The surface that the binder covers on peptidyl-tRNA hydrolase from Polarella glacialis is formed mainly by a helix and the edge of a neighbouring strand. Lysines and a glutamate line one end of the helix, and a phenylalanine and alanines make a nonpolar patch at the other. The binder is a minibinder of 92 residues. Nothing here has been measured: every structure and every outcome is a computed prediction.

Target sequence: MTAEGFGAEPAEVASTSGPLPTMEPTACHGTAADKESSASAPVRKDPLVMYVMIRKDLDWPMGALMNQACHASSAVTWEAREDTQAVDYFSEVEGQMTTMTMGAADEVELRKVAEKLFAAGFPARLWVEQPEGVASALATWPRRRSELQKFFKGIKRF

Starting binder sequence: GLSIKVTLAVRKNESSAEIIAQAIIPGDKIREEDGYYVVDVTLPKEARKKLANAGYAFAWLQLFDKDGNVLLDDVVKVEPGDKIKLTLKLEQ

Predicted structure:
């Protein structure tokens, strides 16, 4: 046997790409392709961002408020772990986890922003303490700033 | 002219909502009453069932000008019913 059997067959053993699962989403599910296409235009001016919104009306120590942001963003990290844009964001393949930290004037404003995001199909996590149902923070899944910023128009940084 | 997009949704949890109805209301069906834009919406049967099951919904109202710019928007609570009156304050 020629000793180079290793190099010979090998690399091309492409092991695997057997047919993709045919649960192929229709055009309305063409997320992966759409992501690649939509990322091409304003690449350096339109980074992946996470918006985090924290209540400004809670009379809590600063550390407790910071914990609320951490809770919401950590929940997003886990919940979005299989989302392509979120993976790019958290792995720092694109950028360094740019975060927009916004202040909600009250719980009503926080909940309305969450509701607009959900109604527009933008995933997010509203952090709500149980059993009282007090919403304290919100974090979006990582998305393009141009897609998210409209939901925070008129809302000041924290 | 002006139009209002209505997105009616029910919360599924703290991370999501289900859209149960959408409509674009043309300007000739938008009334102005004492500082509010007012629209009436009749819900489809399936949306009424989902709203009744959830106990309430929220409606995201967006006012568009003729060029597609959003001039105003708000979220309002919607109680169960087959006909819904929605109001959008001219100034937020």
């Amino acid at each position: 046997m020629t000793a180079e059997g290793f190099g010979a067959e090998p690399a091309e053993v492409a092991s695997t790409s057997g047919p993709l699962p045919t649960m192929e989403p229709t055009a309305c599910h063409g997320t992966a392709a759409d992501k690649e296409s939509s990322a091409s235009a304003p690449v350096r001016k339109d980074p992946l961002v996470m918006y985090v919104m924290i209540r400004k009306d809670l009379d809590w120590p600063m550390g407790a408020l910071m914990n609320q942001a951490c809770h919401a963003s950590s929940a997003v990290t886990w919940e979005a772990r299989e989302d392509t844009q979120a993976v790019d964001y958290f792995s720092e393949v694109e950028g360094q986890m740019t975060t927009m930290t916004m202040g909600a004037a009250d719980e009503v404003e926080l909940r309305k922003v969450a509701e607009k995001l959900f109604a527009a199909g933008f995933p997010a996590r509203l952090w709500v303490e149980q059993p009282e149902g007090v919403a304290s923070a919100l974090a979006t899944w990582p998305r393009r700033r141009s897609e998210l910023q409209k939901f925070f128009k008129g809302i000041k940084r924290f | 002219g002006l139009s209002i997009k209505v997105t009616l949704a029910v919360r599924k949890n703290e991370s999501s909502a289900e859209i149960i109805a959408q409509a674009i209301i043309p300007g000739d069906k938008i009334r102005e009453e004492d500082g509010y834009y007012v629209v009436d919406v009749t819900l489809p049967k399936e949306a009424r069932k989902k709203l009744a099951n959830a106990g309430y919904a929220f409606a995201w109202l967006q006012l568009f000008d003729k060029d597609g710019n959003v001039l105003l928007d708000d979220v309002v609570k919607v109680e169960p019913g087959d006909k819904i009156k929605l109001t959008l304050k001219l100034e937020q």

In the starting model, the binder's F58, W60 and V75 lie against the target helix, with W60 also reaching target F151. Binder D73 and D74 form salt bridges with target K116 and K112, respectively, while binder R11 and A17 meet target F118. A binder loop carries E14 to the target strand and S15 to target E79. Each variant is made from the running best, initially this design, and compared with it. Substitutions always refer to the binder.

V75A scores far below the running best. The valine, on the binder's sixth strand, rests against target K112, E115 and K116. Alanine still touches E115 and K116, but trades packing on K112 for a backbone hydrogen bond. The binder shifts and gains some contacts, while losing the salt bridge from its R11 to target E115 and the backbone hydrogen bond from its E14 to target L126. Valine's extra bulk probably helps seat it on the nonpolar stems of the helix's charged side chains.

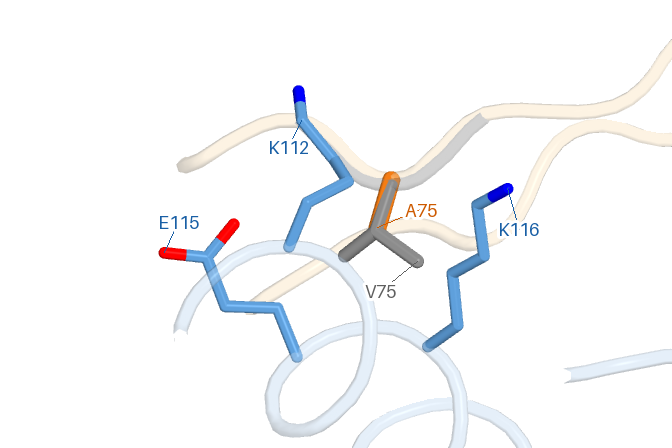
V75A beside target K112, E115 and K116, with the old side chain in gray, the new one in orange and target residues in blue. Dashes in these pictures mark polar contacts in a single prediction; the description keeps to bonds found in a majority of the models.

With A17L, predicted affinity is much lower. The alanine on the second strand sits against target F118, and with leucine there the binder cannot be placed reliably. A larger nonpolar group might seem a good partner for an aromatic ring, but there may be little room for more than a methyl.

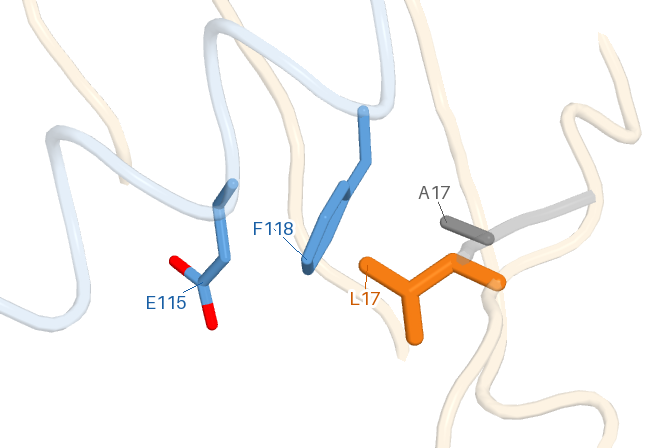
A17L near target E115 and F118.

D73W has a strongly negative predicted effect. It removes the sixth-strand carboxylate that pairs with target K116, and no dependable binding arrangement emerges. Tryptophan can lie along a lysine, but here it apparently cannot stand in for the charge, or is too large to fit.

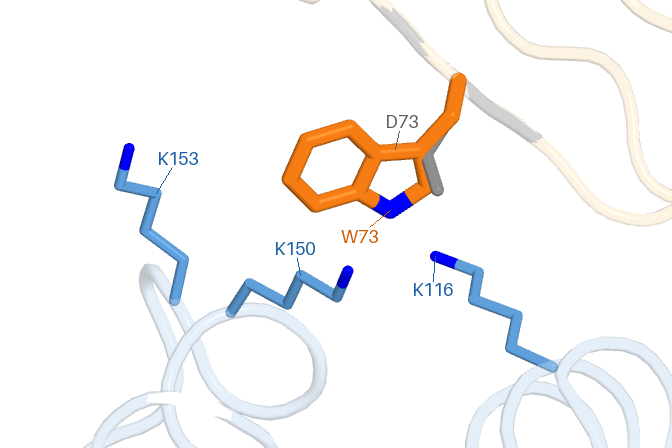
D73W with target K116, K150 and K153.

Under E14N/A17T, the modelled interaction gets weaker. Binder E14 makes a backbone hydrogen bond with target L126 and leans on L126 and V128. In the shifted complex, asparagine gives up these contacts and only grazes target E79, F118, A124 and R125. The threonine keeps the contact with F118 and adds a hydrogen bond to its backbone. That gain seems not to repay the loop's lost hold on the strand, though the effects of the two substitutions cannot be separated.

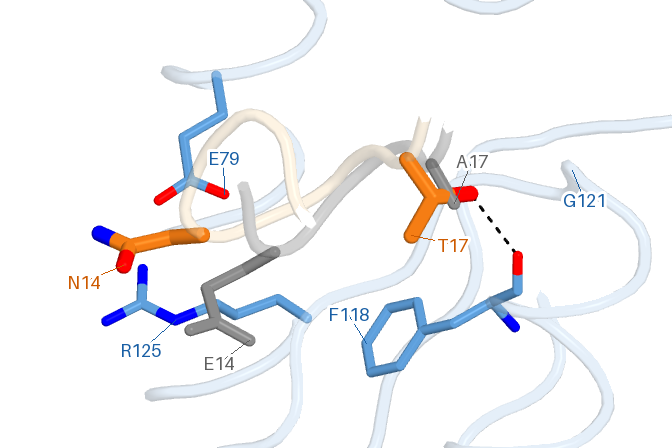
E14N/A17T among target E79, F118, G121 and R125.

For D74Y, predicted affinity is far lower. The aspartate on the sixth strand forms a salt bridge with target K112, which neutral tyrosine cannot do, and the model settles on no clear placement. Either the missing charge or the bulky ring could be responsible.

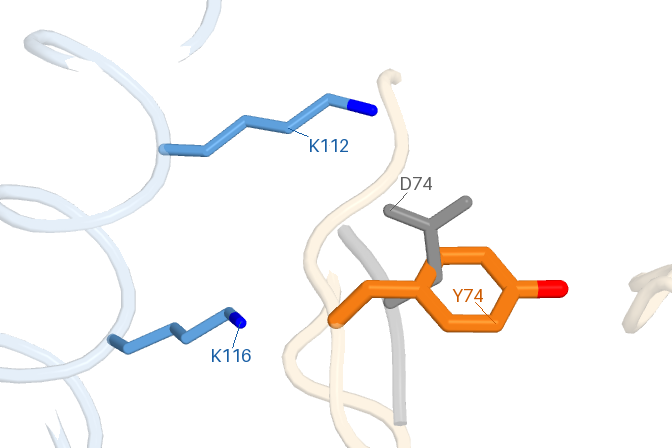
D74Y next to target K112 and K116.

S15P makes the modelled interaction much weaker. The loop serine hydrogen-bonds to target E79, whereas the proline variant has no trustworthy pose. Proline lacks both the hydroxyl and the backbone NH, and its ring restricts the backbone, so it may cost the loop its shape as well as its hydrogen bonding.

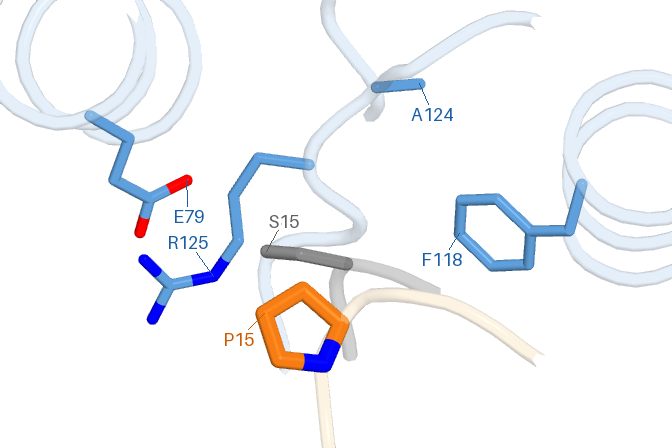
S15P with target E79, F118, A124 and R125.

F58M/V75M scores far below the running best. Binder F58, on the fifth strand, covers target E115 and A119, alongside the helix contacts of V75. With methionines at both positions, the binder's location becomes uncertain. The side chains are still nonpolar, which suggests that a flat ring, a compact branch or both matter for their shape.

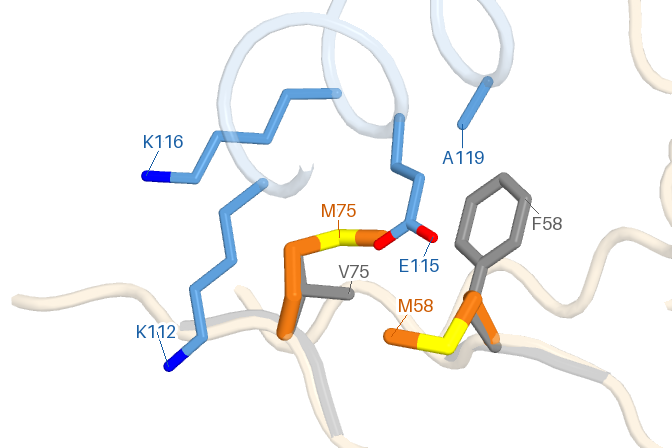
F58M/V75M against target K112, E115, K116 and A119.

The predicted effect of E14Q/A17L is strongly negative. Glutamine keeps the length of the loop glutamate that lies on target L126 and V128, while leucine again enlarges the side chain facing target F118. No convincing complex forms in the model. Since A17L does the same alone, this variant says little about glutamine.

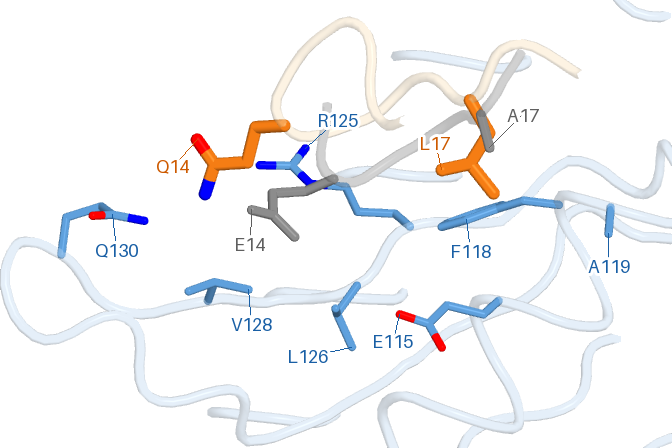
E14Q/A17L near target F118, R125, L126 and V128.

E14M leaves predicted affinity about the same. Methionine retains the backbone hydrogen bond with target L126 and the contact with V128, though it no longer packs against L126. The binder moves, and its R11 loses the salt bridge to target E115. Position 14 thus appears not to need a negative charge, which is reasonable for a residue that bonds through its main chain and faces nonpolar side chains.

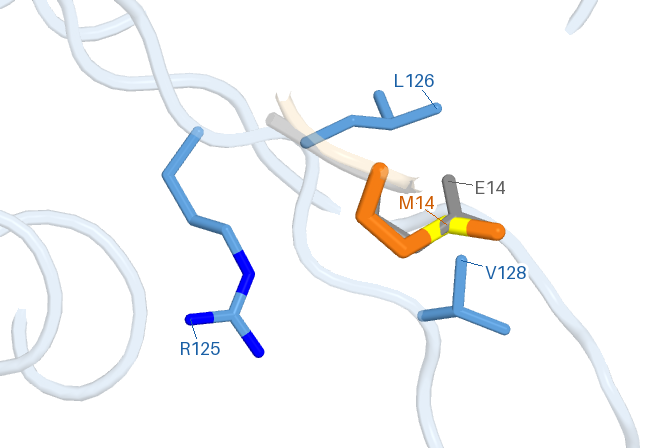
E14M beside target R125, L126 and V128.

With T7F/D74Y, the modelled interaction gets far weaker. Binder T7, on the first strand, only brushes target A119, and D74 supplies the salt bridge to target K112. With rings at both positions, the pose is unresolved. D74Y alone is enough to produce such a result, so the effect of the phenylalanine remains unknown.

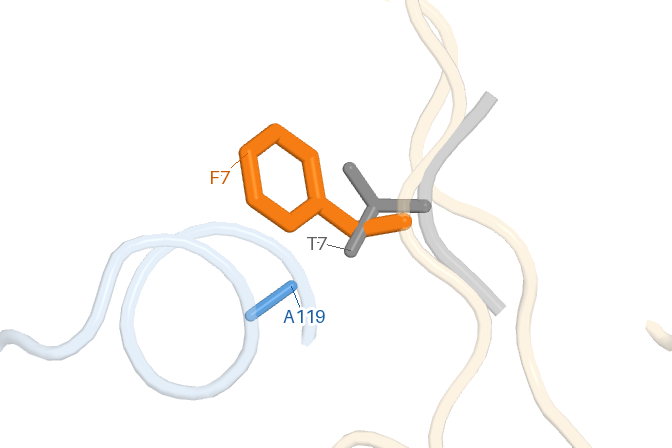
The T7F substitution of T7F/D74Y, near target A119.

Predicted affinity is much lower for F58K/V75Y. Lysine replaces the ring that covers target E115 and A119, and tyrosine replaces the small branched residue against the helix. The lysine could in principle pair with E115, but the model offers no reliable pose to support this. Lost nonpolar cover at 58 and crowding at 75 are both plausible causes.

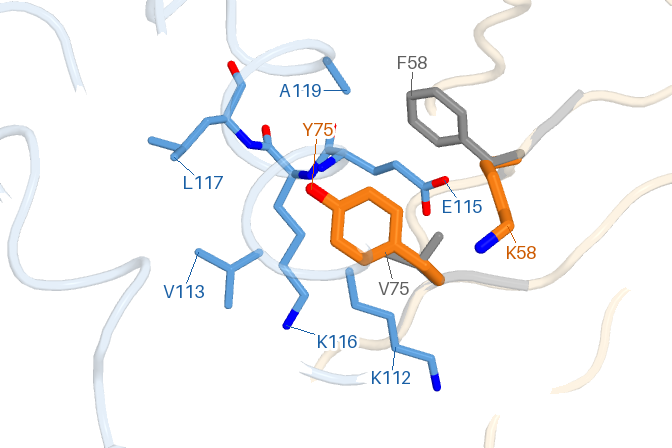
F58K/V75Y with target K112, E115, K116 and A119.

E14F/D73E has a large negative predicted effect. It puts a ring in the loop facing target L126 and V128 and lengthens the acid paired with target K116, leaving the binder without a well-defined position. The ring may fit poorly, or the extra methylene may misplace the carboxylate, but neither substitution is tested alone.

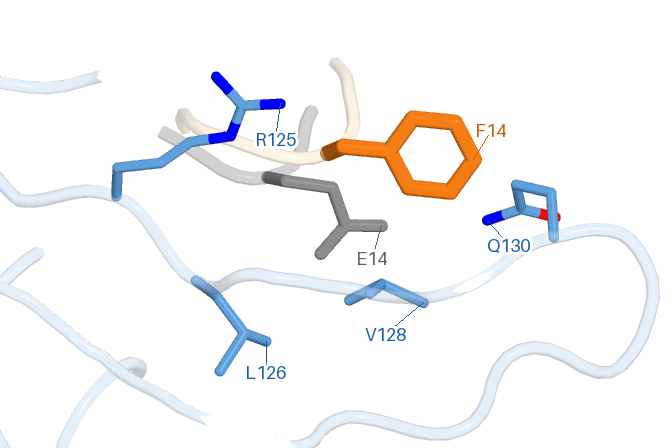
The E14F substitution of E14F/D73E, beside target R125, L126, V128 and Q130.

A17M scores far below the running best. Where alanine touches target F118, methionine reaches G121 and P123 as well, but the binder adopts a different pose. Taken with A17L, this suggests that a long side chain here pushes the binder out of its seat, at a cost the added contacts do not cover.

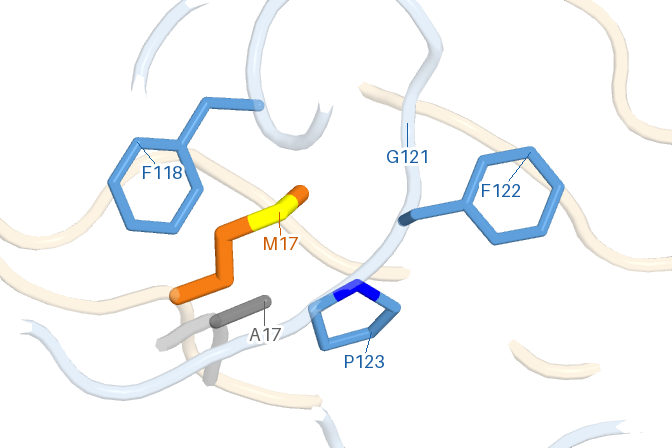
A17M against target F118, G121, F122 and P123.

For V70E, predicted affinity is higher. Position 70 lies in a binder loop, and neither valine nor glutamate holds a persistent contact with the target, although the pose shifts. Added negative charge might suit the lysine-rich surface at a distance, but direct contacts do not explain the gain. This variant becomes the running best.

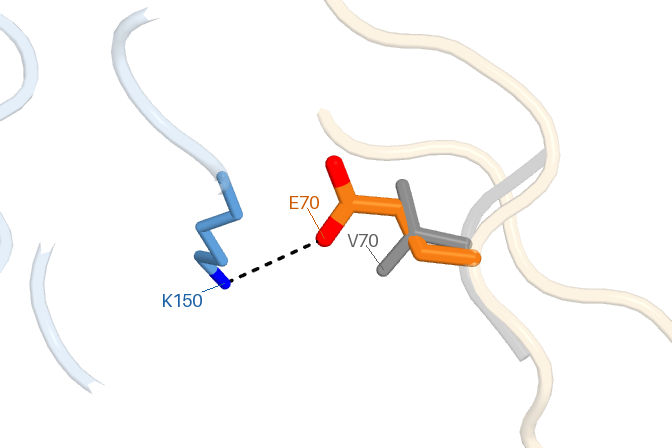
V70E with target K150.

With R11M/E14D, the modelled interaction gets stronger. Binder R11, on the first strand, touches target F118 and forms a salt bridge with E115, but also sits close to the like charge of target R111. Methionine keeps the F118 contact and sheds both the attraction and the repulsion. In the loop, aspartate keeps the backbone hydrogen bond to target L126 and packs on both L126 and V128, whereas E14 in the running best packs only on V128. The pose shifts again. Relief of repulsion and a closer loop fit may each contribute, and both substitutions join V70E in the running best.

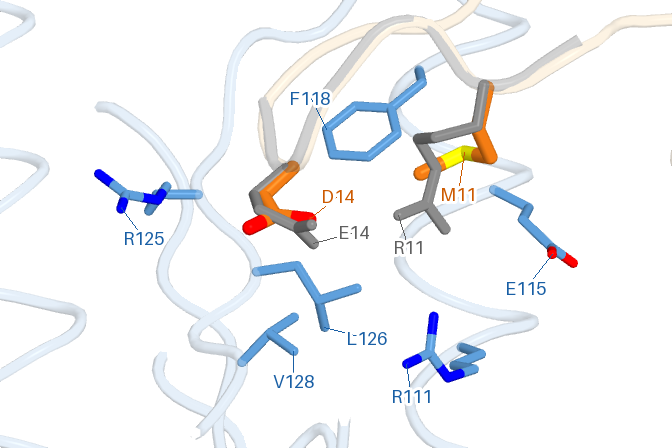
R11M/E14D among target R111, E115, F118, L126 and V128.

I19Y has a strongly negative predicted effect. The isoleucine on the second strand makes only glancing contact with target A119, and tyrosine finds no lasting partner. As the binder shifts, its Y56 gains packing and a hydrogen bond with target E115, but its S15 loses the hydrogen bond that it makes to the backbone of target A124 in the running best. The larger ring seems to act indirectly, by disturbing how the binder sits.

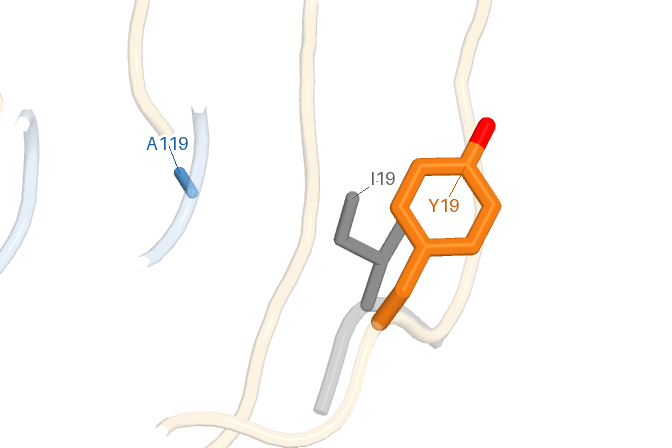
I19Y near target A119.

D74S scores far below the running best. The salt bridge to target K112 disappears, and serine merely skims K116. In the shifted pose, binder A9 gains contact with target A119 and binder S15 gains hydrogen bonds with target E79 and A124, but binder D14 loses its hold on target L126 and V128. Since small serine and large tyrosine both fare poorly at 74, the lost charge is the likeliest common cause.

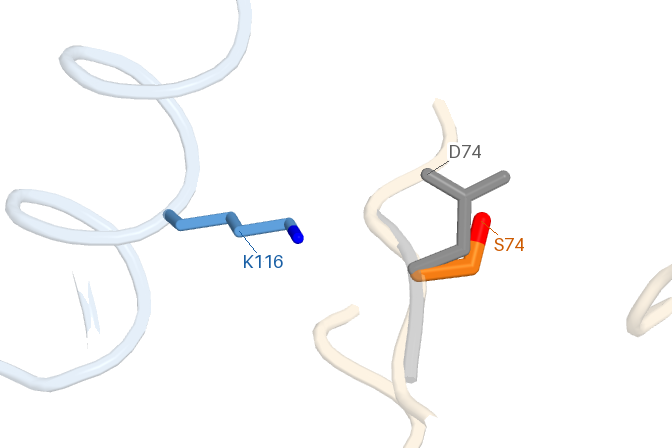
D74S beside target K116.

Predicted affinity is much lower with V75E. Glutamate still lies against target K112 and E115 and makes a backbone hydrogen bond with K112, but the pose shifts and valine's contact with K116 is lost. The new carboxylate also sits close to that of E115. Despite the lysines on either side, this spot appears to suit a nonpolar group better than an acid.

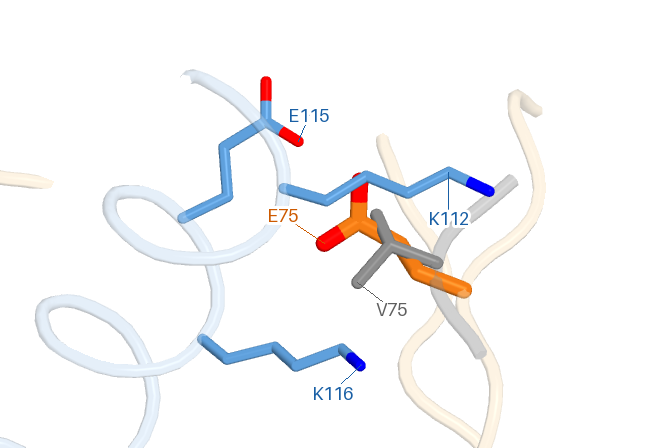
V75E against target K112, E115 and K116.

The best design overall carries R11M/E14D/V70E. It scores far above the starting design, and its interface is predicted with confidence.

Final binder sequence: GLSIKVTLAVMKNDSSAEIIAQAIIPGDKIREEDGYYVVDVTLPKEARKKLANAGYAFAWLQLFDKDGNELLDDVVKVEPGDKIKLTLKLEQ

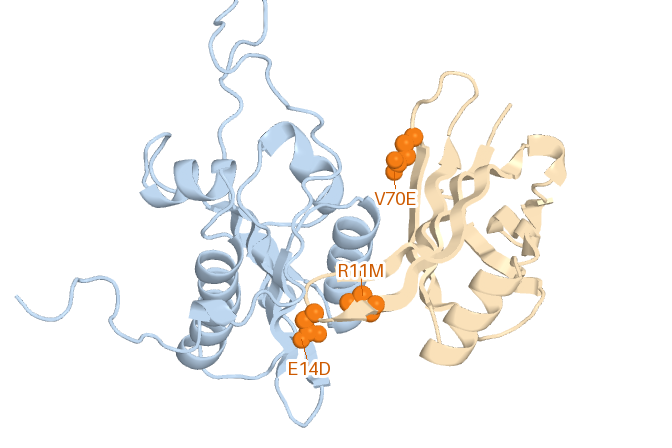
The whole final complex, with the target in pale blue, the binder in pale orange and the side chains that differ from the start as orange spheres.

The predictions favor a binder that covers the target helix with closely fitting nonpolar side chains and meets its lysines with acids. Binder F58, W60 and V75 provide the cover, from target K112 to A120 and across to F151. Valine is preferred to alanine or glutamate at 75. The case for aromatic rings at 58 and 60 is less direct, since F58 is changed only together with V75, and W60 is never varied. Aspartates at binder 73 and 74 pair with target K116 and K112, and the neutral replacements tried there carry large predicted costs.

At the target strand, the predictions favor a loop that keeps the backbone hydrogen bond from binder position 14 to L126, with a side chain such as aspartate resting on L126 and V128, and a serine at 15 that can bond to the backbone of A124. Methionine at binder 11, tested only alongside D14, meets target F118 without bringing a positive charge near R111. Glutamate at binder 70 is favored for reasons the contacts leave open. The changes to avoid are long side chains at binder 17, proline at 15, tyrosine at 19, loss of the acids at 73 and 74, and an acid at 75 beside target E115.